# Design review: an antibody Fv against a plasmid stabilization protein

Target, plasmid stabilization protein from the Patescibacteria group: MYRYAFREQALKDIKKLPKDVQIRILKKLDYFVSTDNPLQFADRLINFEIGTYRYRIGNYRVIFDLEEEVVVVITLGHCREIYR

Starting Fv, numbered sequentially along each chain: VH: EVQLVQSGAEVKKPGESLKISCKGSGYTSKHIVIGWVRQMPGKGLEWMGYIKIGDSKTRYSEKFKVQVTISADKSISTAYLQWSSLKASDTAMYYCARSYYYKGELKQYTVWGQGTLVTVSS VL: DIVMTQTPLSLSVTPGQPASISCRSSQSVLNSDGFNLLHWYLQKPGQSPQLLIYEADNRFSGVPDRFSGSGSGTDFTLKISRVEAEDVGVYYCMQTLDNIVTFGQGTKVEIK

Every structure and binding outcome here was computed, and nothing was measured experimentally.

## Round 1

Taken together, VL Phe35 to Trp and VL Tyr54 to Lys were predicted to bind far less tightly than the parent sequence, the best design so far. Phe35 had rested against target Arg24 and Lys28, and Tyr54 against target Phe41. The variant had no reliable pose, and either the larger ring or the new positive charge could have been responsible.

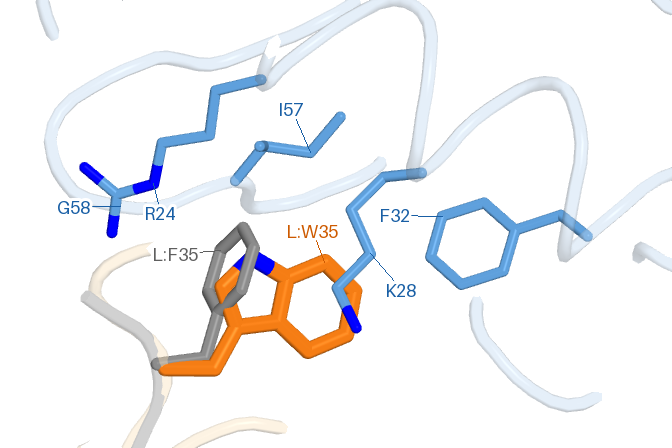
VL Phe35 to Trp, overlaid on the parent pose, with the old side chain gray, the new one orange and target residues, including Arg24 and Lys28, blue. Only one of the repeated predictions is pictured each time, with dashes for its possible hydrogen bonds; the description keeps to bonds found in a majority of the models.

## Round 2

Introduced into the parent sequence, VL Glu55 to Met produced a large loss in predicted binding. This CDR-L2 glutamate had formed a salt bridge with target Lys28. Methionine has similar reach but no charge, which probably explains why the complex could no longer be modelled with confidence.

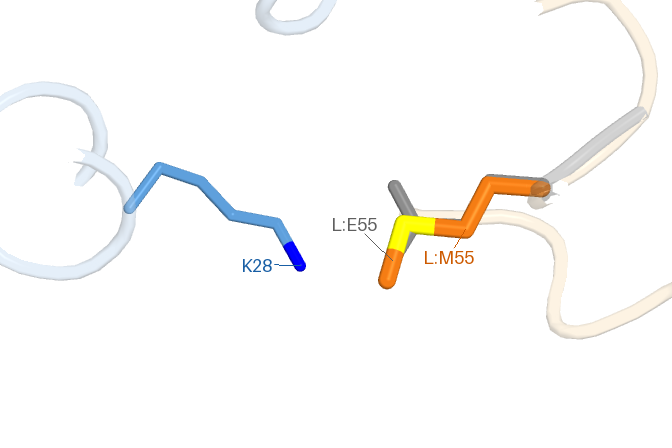
VL Glu55 to Met, overlaid on the parent pose beside target Lys28.

## Round 3

VH Tyr100 to Pro with VH Tyr102 to Phe made for a worse predicted binder. In CDR-H3, Phe102 preserved the packing against target Asp30, Tyr31 and Ser34. Pro100 still touched target Tyr31 but gave up the Thr35 contact and the hydrogen bond to Asp36, making it the likelier cause. A new hydrogen bond from VH Gln108 to target Tyr31 evidently did not compensate.

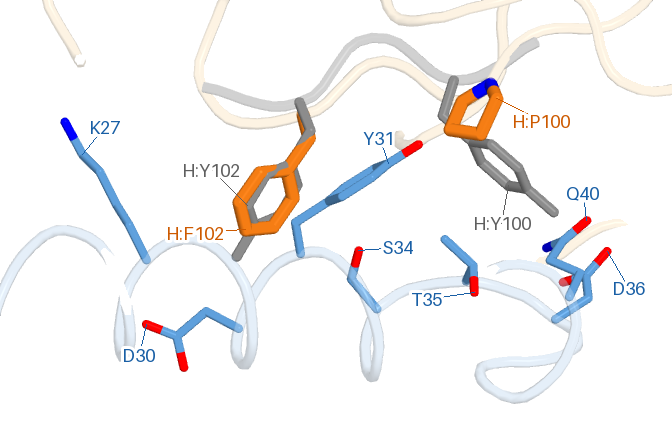
VH Tyr100 to Pro and Tyr102 to Phe, near target Asp30, Tyr31 and Asp36.

## Round 4

The variant with VH Arg98 to Tyr and VH Tyr102 to His performed about on par with the parent sequence in the predictions, and was not kept. At position 98, a hydrogen bond replaced the salt bridge to target Asp36. His102 lost target Ser34 but still packed against Asp30 and Tyr31, adding hydrogen bonds to Asp30 and the Tyr31 backbone. These and new hydrogen bonds elsewhere may have offset the lost charge pair.

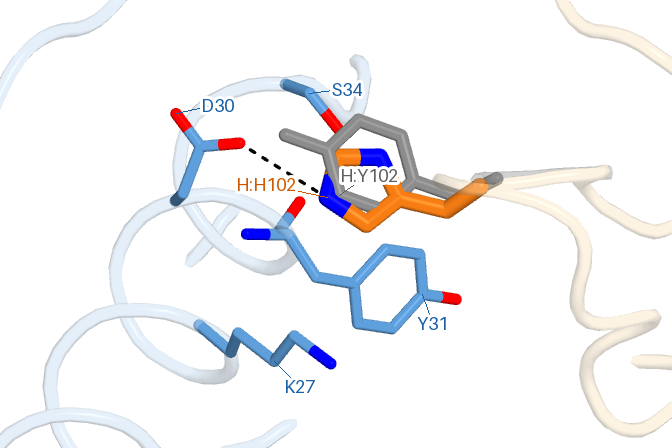
VH Tyr102 to His, near target Asp30, Tyr31 and Ser34.

## Round 5

Together, VH Lys107 to Val and VL Phe35 to Asn were expected to bind much less tightly than the parent sequence. Lys107 had lain against target Tyr31, and Phe35 against target Arg24 and Lys28. No dependable pose remained, perhaps because shorter side chains covered these surfaces poorly.

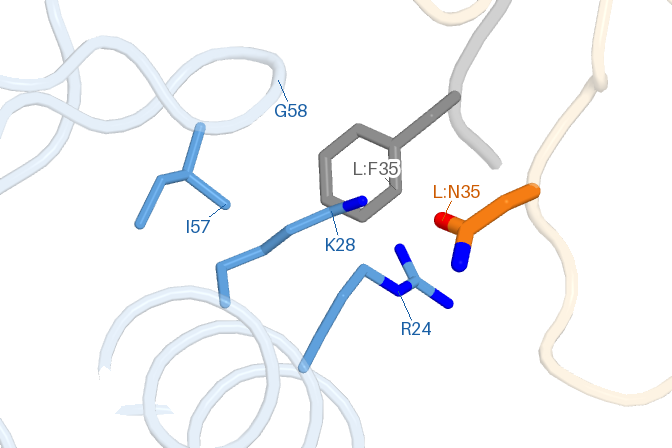
VL Phe35 to Asn, near target Arg24 and Lys28.

## Round 6

VL Gly34 to Ile produced essentially no net change in predicted binding, and glycine stayed. Both residues hydrogen-bonded to target Arg24 through their backbone, which plausibly made the side chain unimportant.

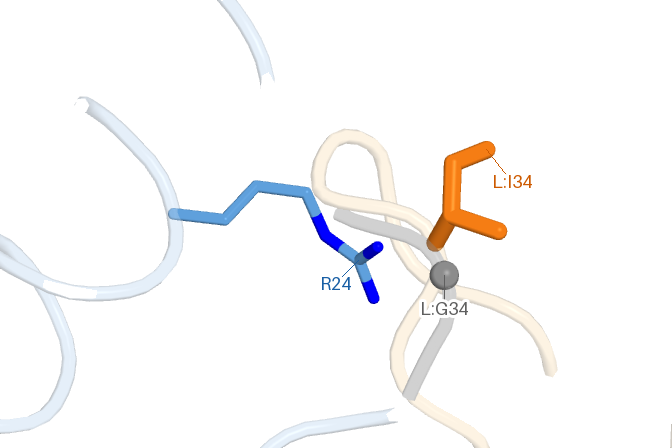
VL Gly34 to Ile, beside target Arg24.

## Round 7

VL Glu55 to Leu made for a far worse predicted binder, with no convincing placement on the target. Like methionine, leucine cannot form the salt bridge to target Lys28, which strengthened the case for an acid here.

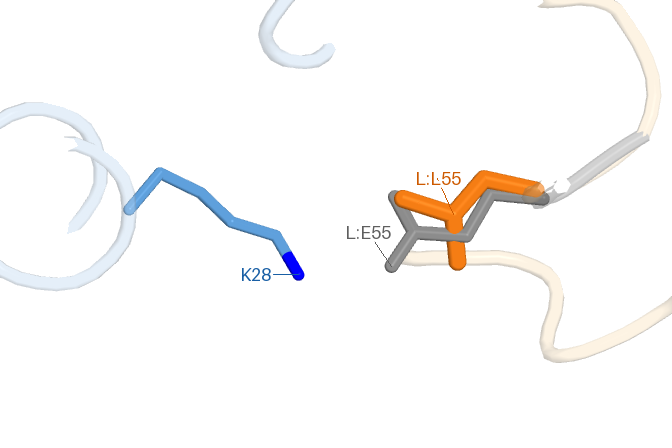
VL Glu55 to Leu, overlaid on the parent pose beside target Lys28.

## Round 8

The variant with VH Tyr100 to Lys and VL Asp33 to Ser performed far worse than the parent sequence in the modelling, and its pose was uncertain. Tyr100 had packed against target Tyr31 and Thr35 and hydrogen-bonded to Asp36, while Asp33 had formed a salt bridge with target Lys27. The two effects could not be separated.

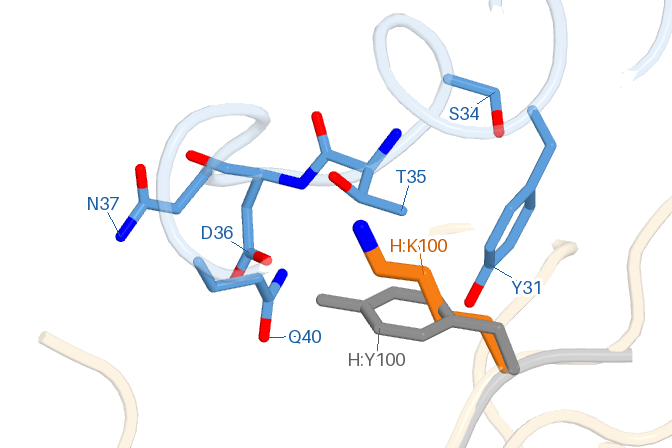
VH Tyr100 to Lys, overlaid on the parent pose near target Tyr31, Thr35 and Asp36.

## Round 9

Taken together, VH Tyr100 to Lys and VH Tyr102 to Arg were predicted to bind far less tightly. Both tyrosines had packed against target Tyr31. Although target Asp30 and Asp36 lay nearby, no credible complex emerged, suggesting that flexible positive side chains could not stand in for the rings.

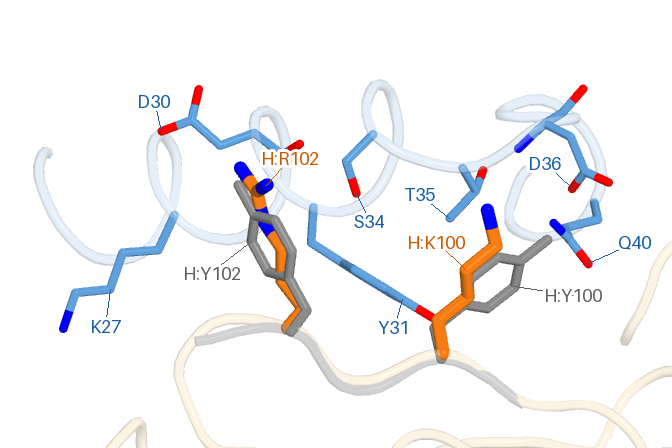
VH Tyr100 to Lys and Tyr102 to Arg, overlaid on the parent pose near target Asp30, Tyr31 and Asp36.

## Round 10

Introduced into the parent sequence, VL Asp57 to Ser and VL Phe60 to Ser produced a large loss in computed binding and left no reliable pose. Asp57 had made no consistent contact and Phe60 had only grazed target Gln40, so the contacts did not explain this result.

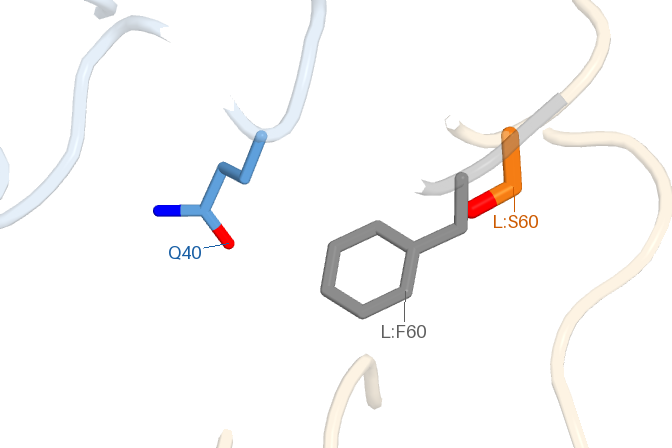
VL Phe60 to Ser, beside target Gln40.

## Round 11

VH Tyr100 to Gln with VH Tyr102 to Val made for a much worse predicted binder that could not be placed confidently. Both rings against target Tyr31 were gone again, this time without added charge, pointing to lost aromatic packing as a likely cause.

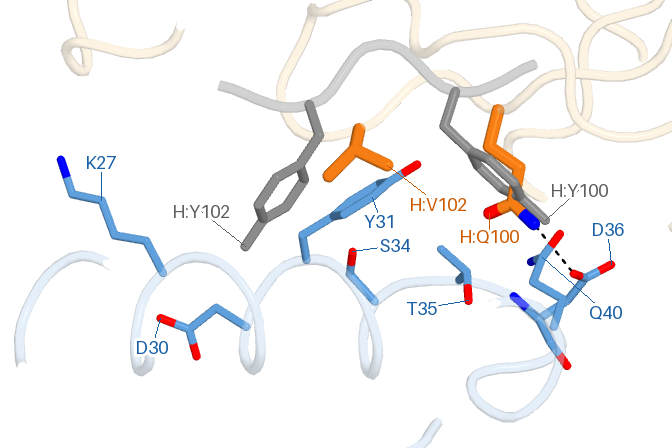
VH Tyr100 to Gln and Tyr102 to Val, near target Tyr31, Ser34 and Asp36.

## Round 12

The VL Asp33 to Thr variant was predicted to perform worse than the parent sequence. The salt bridge to target Lys27 dwindled to a glancing contact. New packing of VL Tyr54 on target Phe32 and VL Arg59 on target Arg56 apparently did not make up for it.

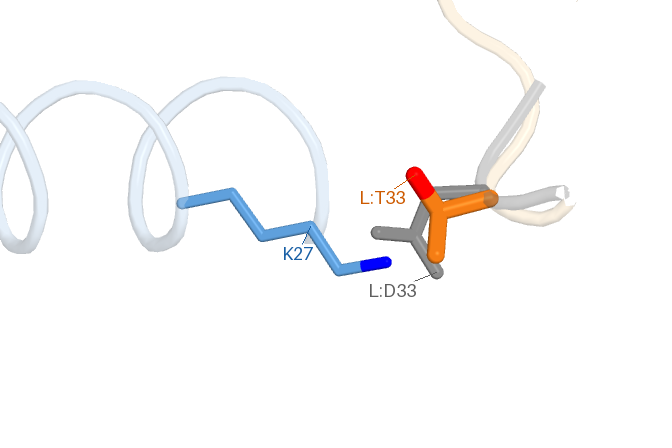
VL Asp33 to Thr beside target Lys27, with the parent overlaid on the new pose.

## Round 13

Together, VL Tyr54 to Trp and VL Phe60 to Tyr were predicted to bind more tightly than the parent sequence. The larger ring at framework position 54 reached target Phe32 as well as Phe41. Tyr60, with its added hydroxyl, turned a marginal contact with target Gln40 into packing and a hydrogen bond. Either swap could have contributed, and both were carried forward.

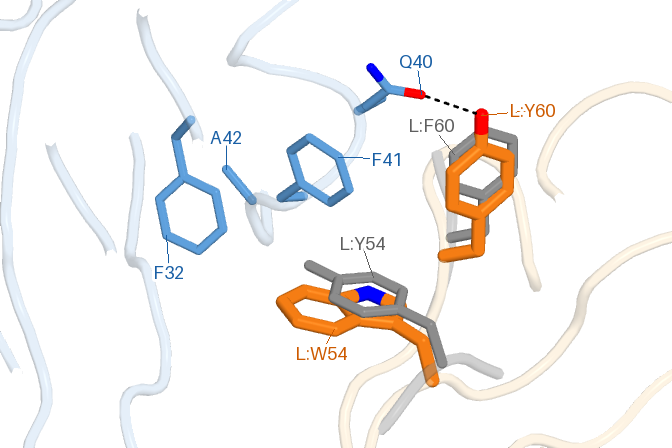
VL Tyr54 to Trp and Phe60 to Tyr, near target Phe32, Gln40 and Phe41.

## Round 14

Introduced into the new parent sequence, VL Glu55 to Trp and VL Tyr60 to His produced a large loss in predicted binding, with no trustworthy pose. Tyr60 had been hydrogen-bonded to target Gln40, but rounds 2 and 7 suggested that removing the salt bridge from Glu55 to target Lys28 was enough by itself.

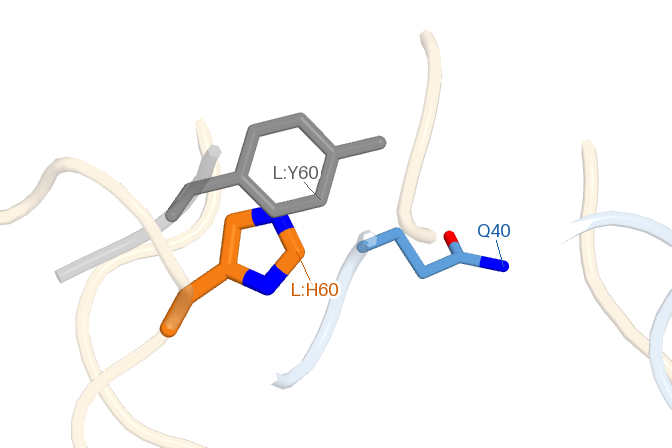
VL Tyr60 to His, beside target Gln40.

## Round 15

VH Tyr100 to Val made for a far worse predicted binder. The tyrosine had packed against target Tyr31 and Thr35 and by now hydrogen-bonded to both Asp36 and Gln40. Valine lacks the reach and the hydroxyl, probably why no settled pose emerged. The contacts did not explain why the proline variant in round 3 suffered less.

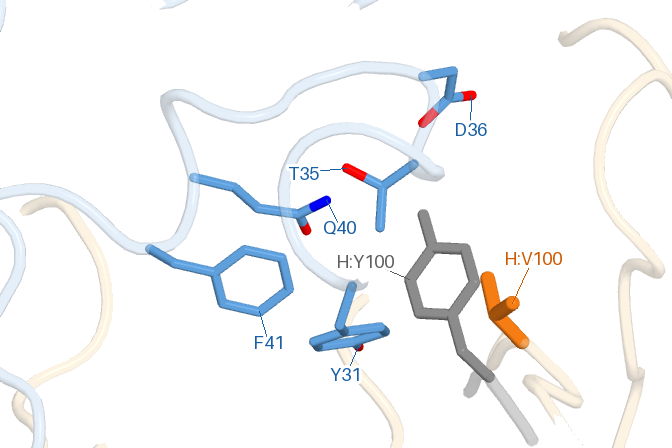
VH Tyr100 to Val, near target Tyr31, Asp36 and Gln40.

## Round 16

The variant with VH Thr110 to Asn and VL Thr96 to Asn performed better than the parent sequence in the predictions, and both swaps were kept. Thr110 had only brushed target Gln40, whereas the longer asparagine hydrogen-bonded to it. VL position 96 had no stable target contact before or after. The new bond was a plausible cause, though neither swap was tested alone.

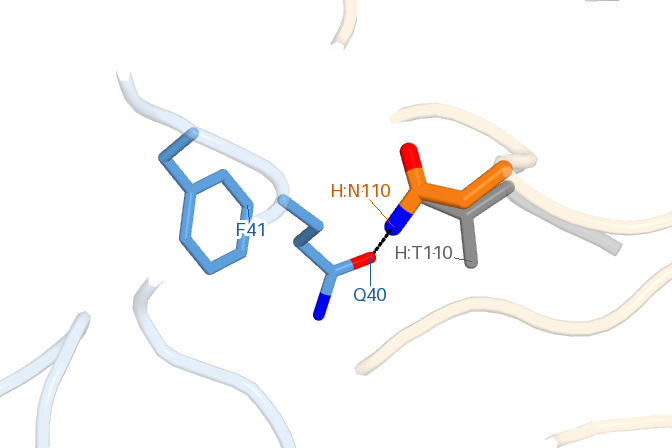
VH Thr110 to Asn, near target Gln40 and Phe41.

## Round 17

Taken alone, the VL Arg59 to Phe variant was predicted to bind far more tightly, and was adopted. Arg59 had held a positive charge close to target Arg56. Phe59 packed against that arginine and formed a backbone-to-backbone hydrogen bond with it, so relieved repulsion and new contact probably both helped.

The pose also shifted. VH Tyr100 gained packing on target Gln40, VL Phe35 on target Lys27, and VL Trp54 on target Lys28. Lost were the hydrogen bonds from VH Asn110 to target Gln40 and from the VL Asp33 backbone to target Arg24, along with the contact of VL Phe35 with target Ile57.

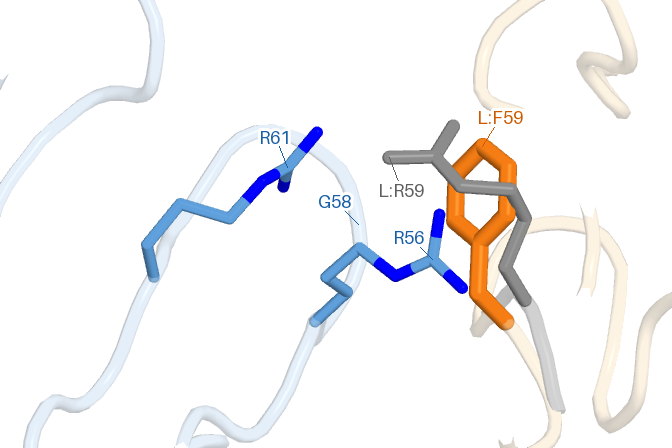
VL Arg59 to Phe near target Arg56, Gly58 and Arg61, with the parent overlaid on the new pose.

## Final design

The best design came from round 17 and was predicted to bind far better than the start. It carried VH Thr110 to Asn, plus VL Tyr54 to Trp, Arg59 to Phe, Phe60 to Tyr and Thr96 to Asn.

Final sequence: VH: EVQLVQSGAEVKKPGESLKISCKGSGYTSKHIVIGWVRQMPGKGLEWMGYIKIGDSKTRYSEKFKVQVTISADKSISTAYLQWSSLKASDTAMYYCARSYYYKGELKQYNVWGQGTLVTVSS VL: DIVMTQTPLSLSVTPGQPASISCRSSQSVLNSDGFNLLHWYLQKPGQSPQLLIWEADNFYSGVPDRFSGSGSGTDFTLKISRVEAEDVGVYYCMQNLDNIVTFGQGTKVEIK

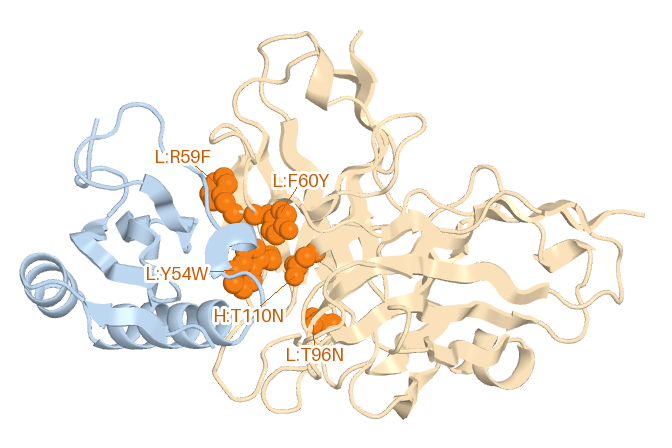
The final complex, with the target pale blue, the binder pale orange and side chains that differ from the start as orange spheres.

## What this target wants

The predictions favored acids opposite the lysines of the target's helix: VL Glu55 for target Lys28 above all, and VL Asp33 for target Lys27. The confidently modelled final interface also paired VL Asp57 with target Arg24 and VL Asp65 with target Arg56.

They also favored rings. VH position 100 did best as tyrosine, which covered target Tyr31 while hydrogen-bonding to Asp36 and Gln40. VH position 102 kept its Tyr31 contact as Tyr, Phe or His, and VH position 98 reached target Asp36 as Arg or Tyr. In VL, the preferred set was Phe35 against target Arg24, Lys27 and Lys28, Trp54 against target Phe32 and Phe41, Phe59 against target Arg56, and Tyr60 against target Gln40. Of these four, only Phe59 was tested in isolation.

The predictions argued against neutralizing VL Asp33 or Glu55, stripping the rings from VH positions 100 and 102, placing serines at both VL 57 and 60, or leaving a positive charge at VL 59 beside target Arg56.